# A nanobody against a four helix bundle protein

Our target is a four helix bundle protein from Candidatus Uhrbacteria, possibly just one domain of it.

Here is the target sequence: MFDFEKLVAYQKAKEVNQKIQKILIDKKINAFLRDQLYRASVSMVINIAEGTGKLSKQDRKNFYVISRGSVFECASLLELICDENIITNKELVNLKSNLEEVSRLLSGLINSFTK

And here is the starting nanobody, numbered sequentially like the target: QVQLQESGGGLVQAGGSLRLSCAASGNTFNIVRMGWYRQAPGKERELVASITSDGTTYYADSVKGRFTISRDNAKNTVYLQMNSLKPEDTAVYYCAALDFKLLLLVTGDFLSAYYWGQGTQVTVSS

In silico complex, binder last:
């Protein structure tokens, strides 16, 4: 069952990243916030992919933890961007809902390694 | 496209050191991670060490404390310092660079999002 859960988390993270990338392309965002959001969103996706690799259980868990931290960072940065009126509150709520789903999936994966 | 050129392999006695280099050229804009994989005869290719564009590193358990990955952003080059080499480190070492645009297109084979070098042989004798 672990491979299916990993794939779902990965696909959901890719979906959120694509929405974030569209915002980065379509909106005028100051360079600092743009760079931070881009990096956090990329980190979210690539660290799930690494956690599915041929690594020790502890190393795989560590990649999922890094990804979950990046999910939180994405949410925080999107809140700041919304505060600057760059995206609407409706867009923020939708994006945070998607990020919360990824976070829940990651927490499930992380907990599967905990005794 | 991206081209990767490895160097620094060779024959070394157990306990010795080697330093691998991998220079990336071409369209490197979407490269978000570089690193090293190795493949011993009859075995699958495995991740050894990697470094992201922001400097975050990873090491396989089998090389932690012995190998160090680093990067020179100005030269688009990554290095793998390999110390305290063991015969089981013998393998072809491949430089790999993860292209994020390719990663978004794959559905299950994450290695297909990587560019690969031609490989460099590392042989550790007893």
């Amino acid at each position: 069952m672990f491979d299916f859960e990993k794939l779902v988390a990965y696909q959901k993270a890719k979906e959120v990243n694509q929405k974030i990338q569209k915002i980065l392309i379509d909106k005028k965002i100051n360079a600092f916030l743009r760079d931070q959001l881009y990096r956090a969103s990329v980190s979210m996706v690539i660290n799930i992919a690494e956690g599915t690799g041929k690594l020790s259980k502890q190393d795989r868990k560590n990649f999922y933890v890094i990804s979950r931290g990046s999910v939180f960072e994405c949410a925080s940065l999107l809140e700041l961007i919304c505060d600057e009126n760059i995206i609407t509150n409706k867009e923020l709520v939708n994006l945070k809902s998607n990020l919360e789903e990824v976070s829940r999936l990651l927490s499930g994966l992380i907990n599967s390694f905990t005794k | 496209q991206v081209q990767l050129q490895e160097s620094g392999g060779g024959l070394v006695q157990a306990g010795g050191s080697l330093r691998l280099s991998c220079a990336a050229s071409g369209n490197t804009f979407n490269i978000v991670r570089m690193g090293w994989y190795r493949q011993a005869p009859g075995k699958e290719r495995e991740l050894v060490a990697s470094i992201t564009s922001d400097g975050t590193t990873y090491y396989a358990d089998s090389v932690k404390g012995r190998f160090t990955i680093s990067r020179d952003n100005a030269k688009n080059t990554v290095y793998l310092q390999m110390n305290s080499l063991k015969p089981e480190d013998t393998a072809v070492y491949y430089c790999a660079a993860l292209d994020f645009k390719l990663l978004l297109l794959v559905t299950g084979d994450f290695l297909s999002a990587y560019y690969w070098g031609q490989g460099t042989q590392v042989t550790v004798s007893s």

Every structure and outcome you will hear about is a computed prediction of the interface, untested by experiment.

## The CDR loops and the helical face

We begin with three binder mutations: Y58->G in CDR2, and F100->Y and L104->F in CDR3. Y58 rests against target D59 and F63, F100 covers target N17, V42, V45 and I46, and the backbone of L104 hydrogen-bonds to target K14. The variant is computed to be unfavorable, so the starting design remains our baseline. No reliable binding geometry emerges. Glycine removes an entire ring, but we cannot separate that from the other changes.

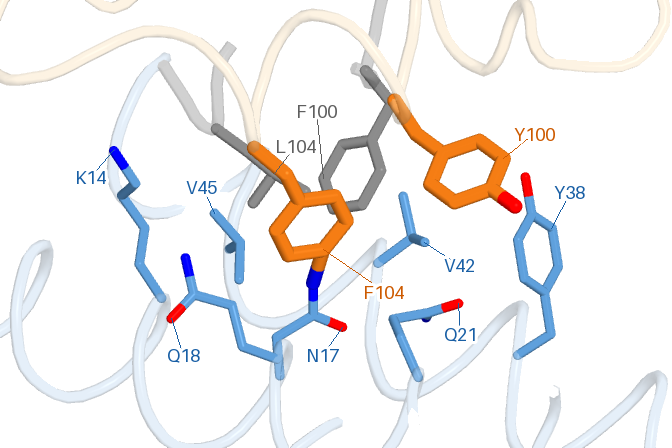
F100->Y and L104->F near target K14, N17, V42 and V45, with old side chains in gray, new ones in orange and target residues in blue. Each close-up shows one of several predicted models, with close polar atoms joined by dashes; the description keeps to bonds found in a majority of the models.

Now take R33->Y in CDR1 together with Y58->L. The binder's R33 forms a salt bridge with target E50, while Y58 lies on target D59 and F63. This pair is predicted to be highly damaging, and the complex is left uncertain. Tyrosine cannot supply arginine's charge, and leucine lacks tyrosine's flat ring and hydroxyl; either loss could matter.

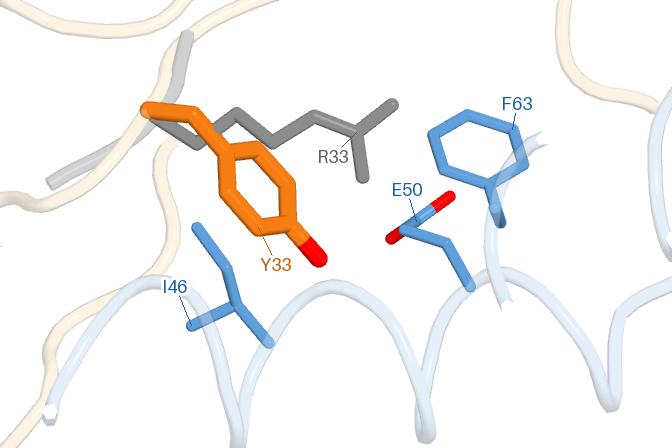
R33->Y near target I46, E50 and F63, with the variant overlaid on the baseline pose.

The next variant combines R33->N, Y58->A and, in CDR3, V106->P. Besides the residues facing target E50, D59 and F63, this alters one whose backbone hydrogen-bonds to target K14. The result is computed to be strongly unfavorable, with no dependable placement. Asparagine is short and neutral, alanine covers little surface, and proline constrains the backbone, so we have several suspects.

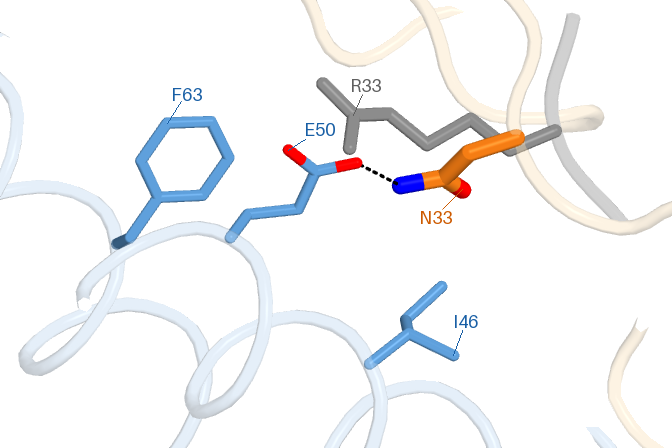
R33->N beside target I46, E50 and F63.

## CDR3 around target Y10 and K14

Consider F110->K by itself. This binder phenylalanine nestles against target Y10, A49 and T52. Lysine here is predicted to be severely damaging, and we keep the baseline. There is no trustworthy structure to inspect, but a charged side chain probably sits poorly on a patch that a nonpolar ring had covered.

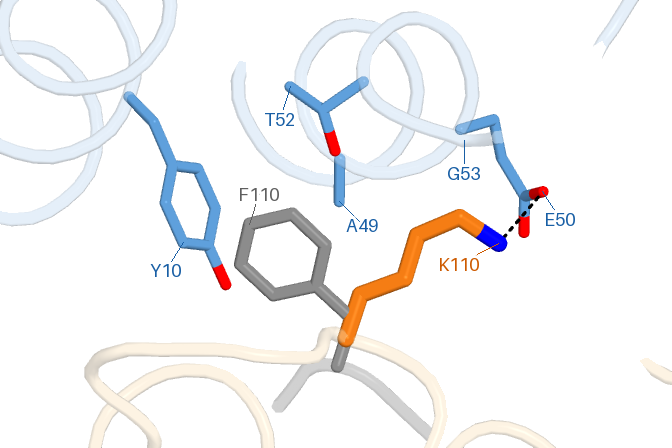
F110->K among target Y10, A49, E50, T52 and G53.

A little earlier in the loop comes T107->Q, where the binder's threonine only grazes target L7 and Q11. The mutation is computed to be favorable, and it becomes part of the baseline. Glutamine grazes the same residues, so the contacts do not explain the gain.

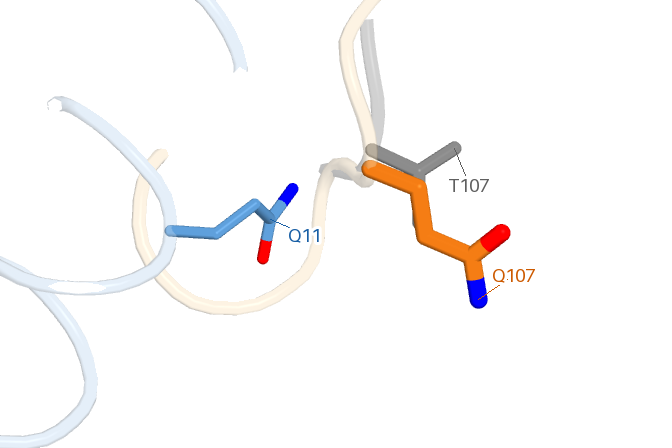
T107->Q next to target Q11.

What about L104->Y? In our new baseline, the binder's leucine leans on target K14 and hydrogen-bonds to it through the backbone. The prediction is that this mutation is damaging, so we leave it behind. Tyrosine contacts target K14 and Q18 and hydrogen-bonds to N17, but the backbone bond to K14 disappears. Its binder neighbor L103 also loses a backbone bond to target Y10 and its contact with I46 and A49. The ring seems to win its contacts by displacing the loop.

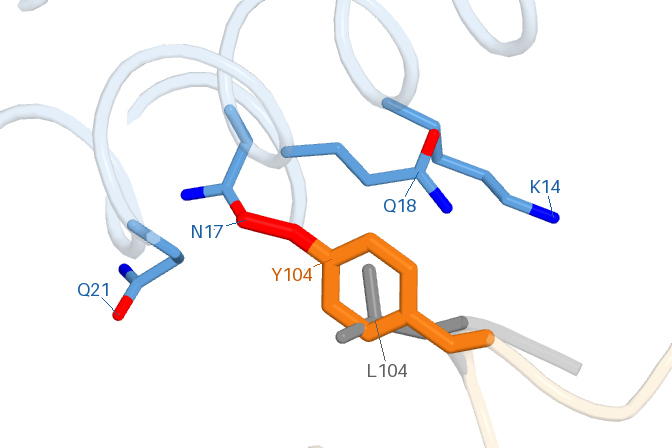
L104->Y near target K14, N17, Q18 and Q21.

## The hydrophobic patch and the surface around target E50

We return to binder F100, which lies over target N17, V42, V45 and I46, and make only F100->I. This is computed to be very unfavorable, and the binder cannot be placed with any certainty. Isoleucine is hydrophobic too, so the ring's reach and flat shape are probably what count here.

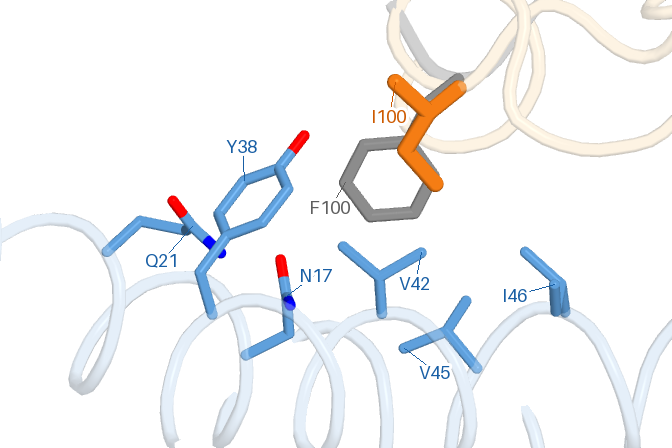
F100->I facing target N17, V42, V45 and I46.

Next come V32->G in CDR1, Y58->E and, in CDR3, G108->F. The binder's V32 touches target V42 and I46, Y58 hydrogen-bonds to target D59 and lies against F63, and G108 just brushes target L7. Together, the mutations are predicted to be heavily damaging. With no credible complex, we can only speculate: hydrophobic contact is removed, a negative charge is put near D59, and a bulky ring replaces a flexible glycine.

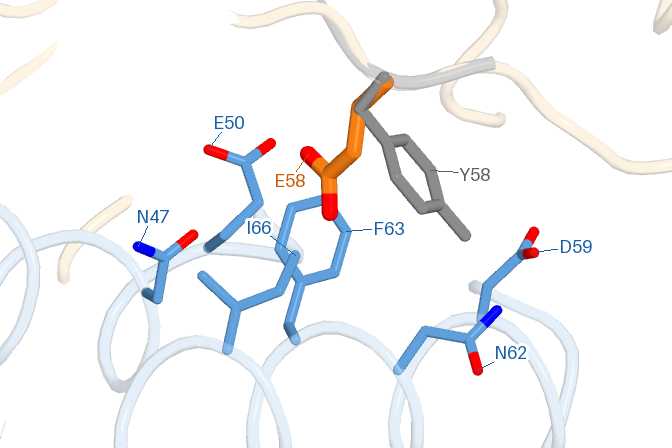
Y58->E near target D59, N62, F63 and I66, with the variant overlaid on the baseline pose.

Y58->E also appears with L103->F and F110->I. Binder Y58 meets target D59 and F63 as before. L103 contacts target Y10, I46 and A49, with a backbone bond to Y10, and F110 contacts target Y10 and A49. Here too the variant is computed to be strongly unfavorable, and its pose is unresolved. Repulsion from D59 or crowding at position 103 could contribute, but no mutation is isolated.

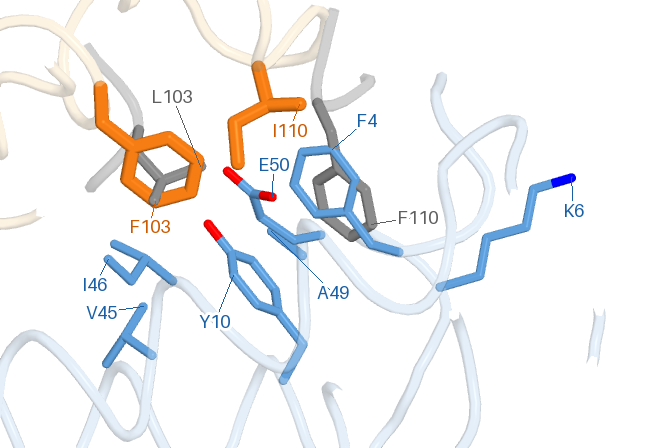
L103->F and F110->I around target Y10, I46, A49 and E50.

Now we pair R33->L with Y114->Q in CDR3. Both original binder residues engage target E50, R33 by a salt bridge and Y114 by a hydrogen bond. R33 also touches target I46 and hydrogen-bonds to N47. We find the pair predicted to be highly damaging, with no settled geometry, and the baseline stands. Plausibly, E50 is left without adequate polar partners.

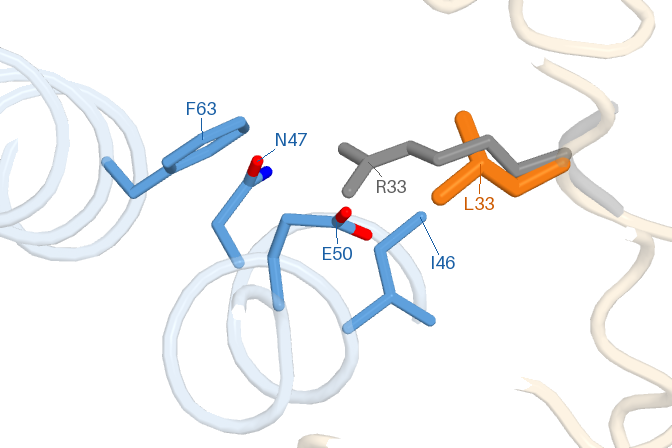
R33->L near target I46, N47 and E50, with the variant overlaid on the baseline pose.

## Target R39 and the neighboring nonpolar surface

Our next mutations are D54->W in CDR2 and L111->N in CDR3. The binder's D54 makes a salt bridge with target R39, and L111 rests on target T52. The combination is predicted to be advantageous, and we carry both forward.

Tryptophan lies against target R39 and V42, while asparagine has no consistent partner. Elsewhere, binder Y58 gains a hydrogen bond to target N62 and contact with I66, and binder D61 no longer sits close to the like-charged target D59. A broad ring against arginine and valine may outweigh an exposed salt bridge, though the credit belongs to the pair.

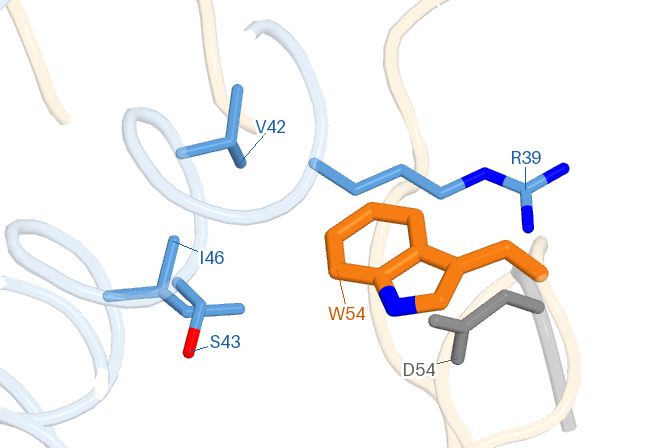
D54->W beside target R39, V42, S43 and I46.

From this baseline we try L98->F, at a CDR3 leucine that contacts target I46. It is computed to be markedly unfavorable and is dropped. The ring keeps I46 and reaches A49 too, so the contacts alone do not account for the result. Perhaps the space is too tight for it.

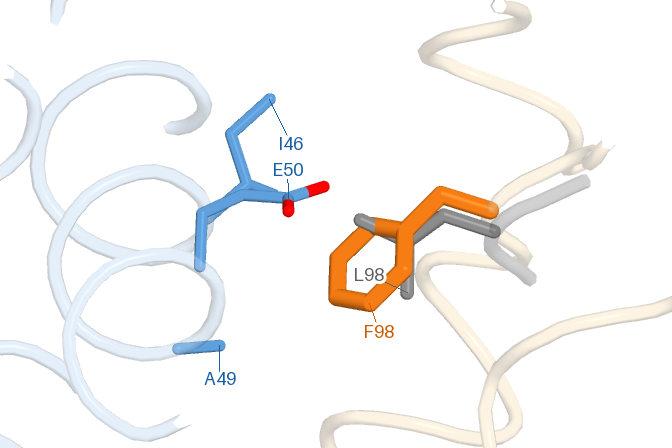
L98->F near target I46, A49 and E50.

With F100->V, we revisit the binder ring covering target V42, V45 and I46. Valine is predicted to be damaging, so phenylalanine stays. The shorter side chain only skims V42, which supports the idea that this position must reach across the patch.

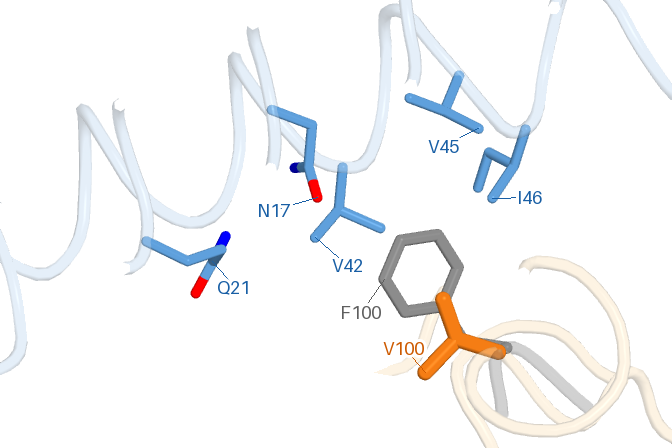
F100->V facing target V42, V45 and I46.

Then we combine W54->Q and F100->L. Binder W54 lies on target R39 and V42, and F100 on target V42, V45 and I46. This variant is computed to be very unfavorable and yields no convincing complex. Both rings flanking V42 are gone, and their smaller replacements probably cover too little of it.

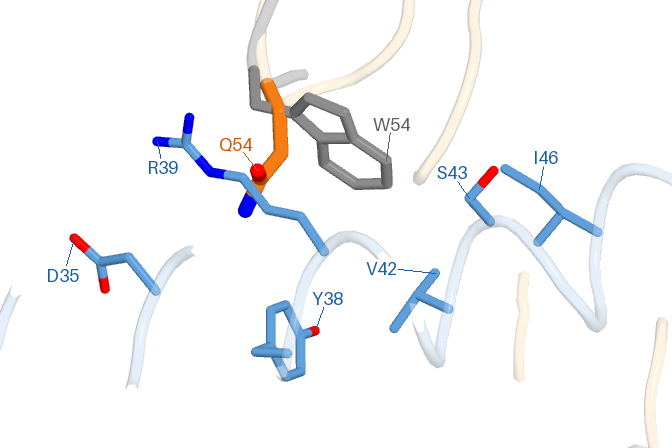
W54->Q near target R39, V42 and S43, with the variant overlaid on the baseline pose.

## CDR3 from target K14 to A49

Here we make L104->E, V106->L and F110->I. The binder's L104 and V106 both hydrogen-bond to target K14 through their backbones, L104 also leans on it, and F110 contacts target Y10, A49 and T52. The set is predicted to be strongly advantageous, and all three mutations join the baseline.

E104 only brushes target Y10, K14 and N17, L106 has no lasting contact, and I110 sits against target A49 and E50. Binder Q107 now hydrogen-bonds to target K14, N111 meets target K54, and framework L47 meets target L55. Meanwhile, binder Y37 loses its hydrogen bond to target E50, and L103 its backbone bond to target Y10. The loop appears to reseat itself, though we cannot say which mutation drives that. Notice that F110->I was also in an unfavorable variant: a group's outcome need not apply to each member.

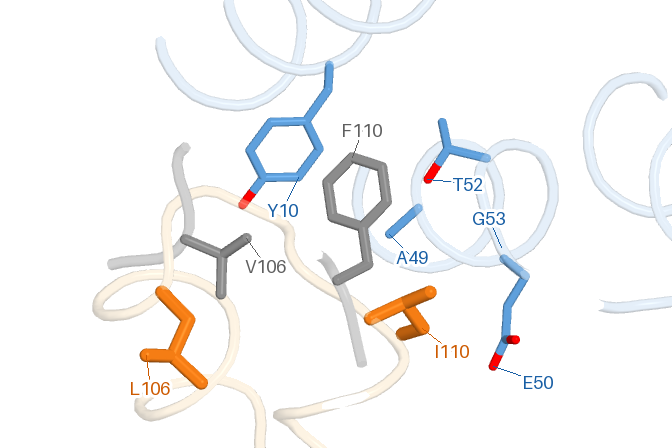
F110->I and V106->L, shown with target Y10, A49, E50, T52 and G53.

## The whole interface

That variant is our best overall, computed to be far more favorable than the start, with a confidently predicted interface. It carries D54->W, L104->E, V106->L, T107->Q, F110->I and L111->N.

Its sequence is: QVQLQESGGGLVQAGGSLRLSCAASGNTFNIVRMGWYRQAPGKERELVASITSWGTTYYADSVKGRFTISRDNAKNTVYLQMNSLKPEDTAVYYCAALDFKLLELLQGDINSAYYWGQGTQVTVSS

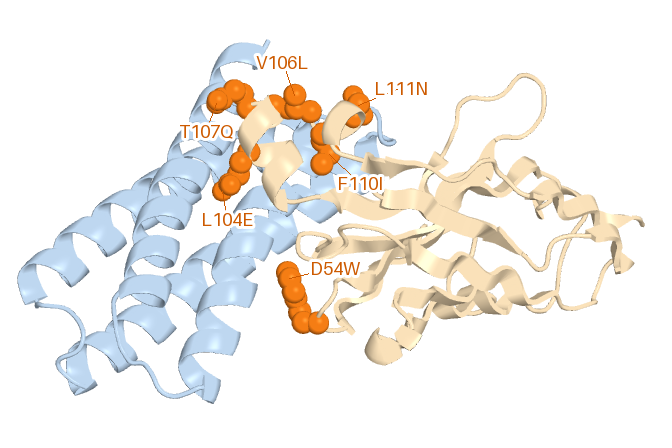
The final complex, with the target in pale blue, the binder in pale orange and side chains that differ from the start as orange spheres.

So what does this target want? The predictions favor nonpolar cover over its helical residues V42, V45, I46 and A49, supplied by binder V32, L98, F100, L103 and I110. Shape matters: phenylalanine is preferred at 100, and leucine at 98. Binder W54 extends that cover to target R39 and S43, while framework Y37 and L47 meet L55 in a target loop.

Around this patch, the predictions favor matched polar partners: binder R33 for target N47 and E50, Y114 for E50, and Q107 for Q11 and K14. Binder Y58 does both jobs, hydrogen-bonding to target D59 and N62 while covering F63 and I66. Every variant replacing R33 or Y58 is computed to be unfavorable, although neither residue is ever changed alone.

What the predictions advise against, on the binder, is a smaller aliphatic side chain at 100, phenylalanine at 98, tyrosine at 104 and lysine at 110. And a new contact is no guarantee of a gain, so always ask what it costs the rest of the loop.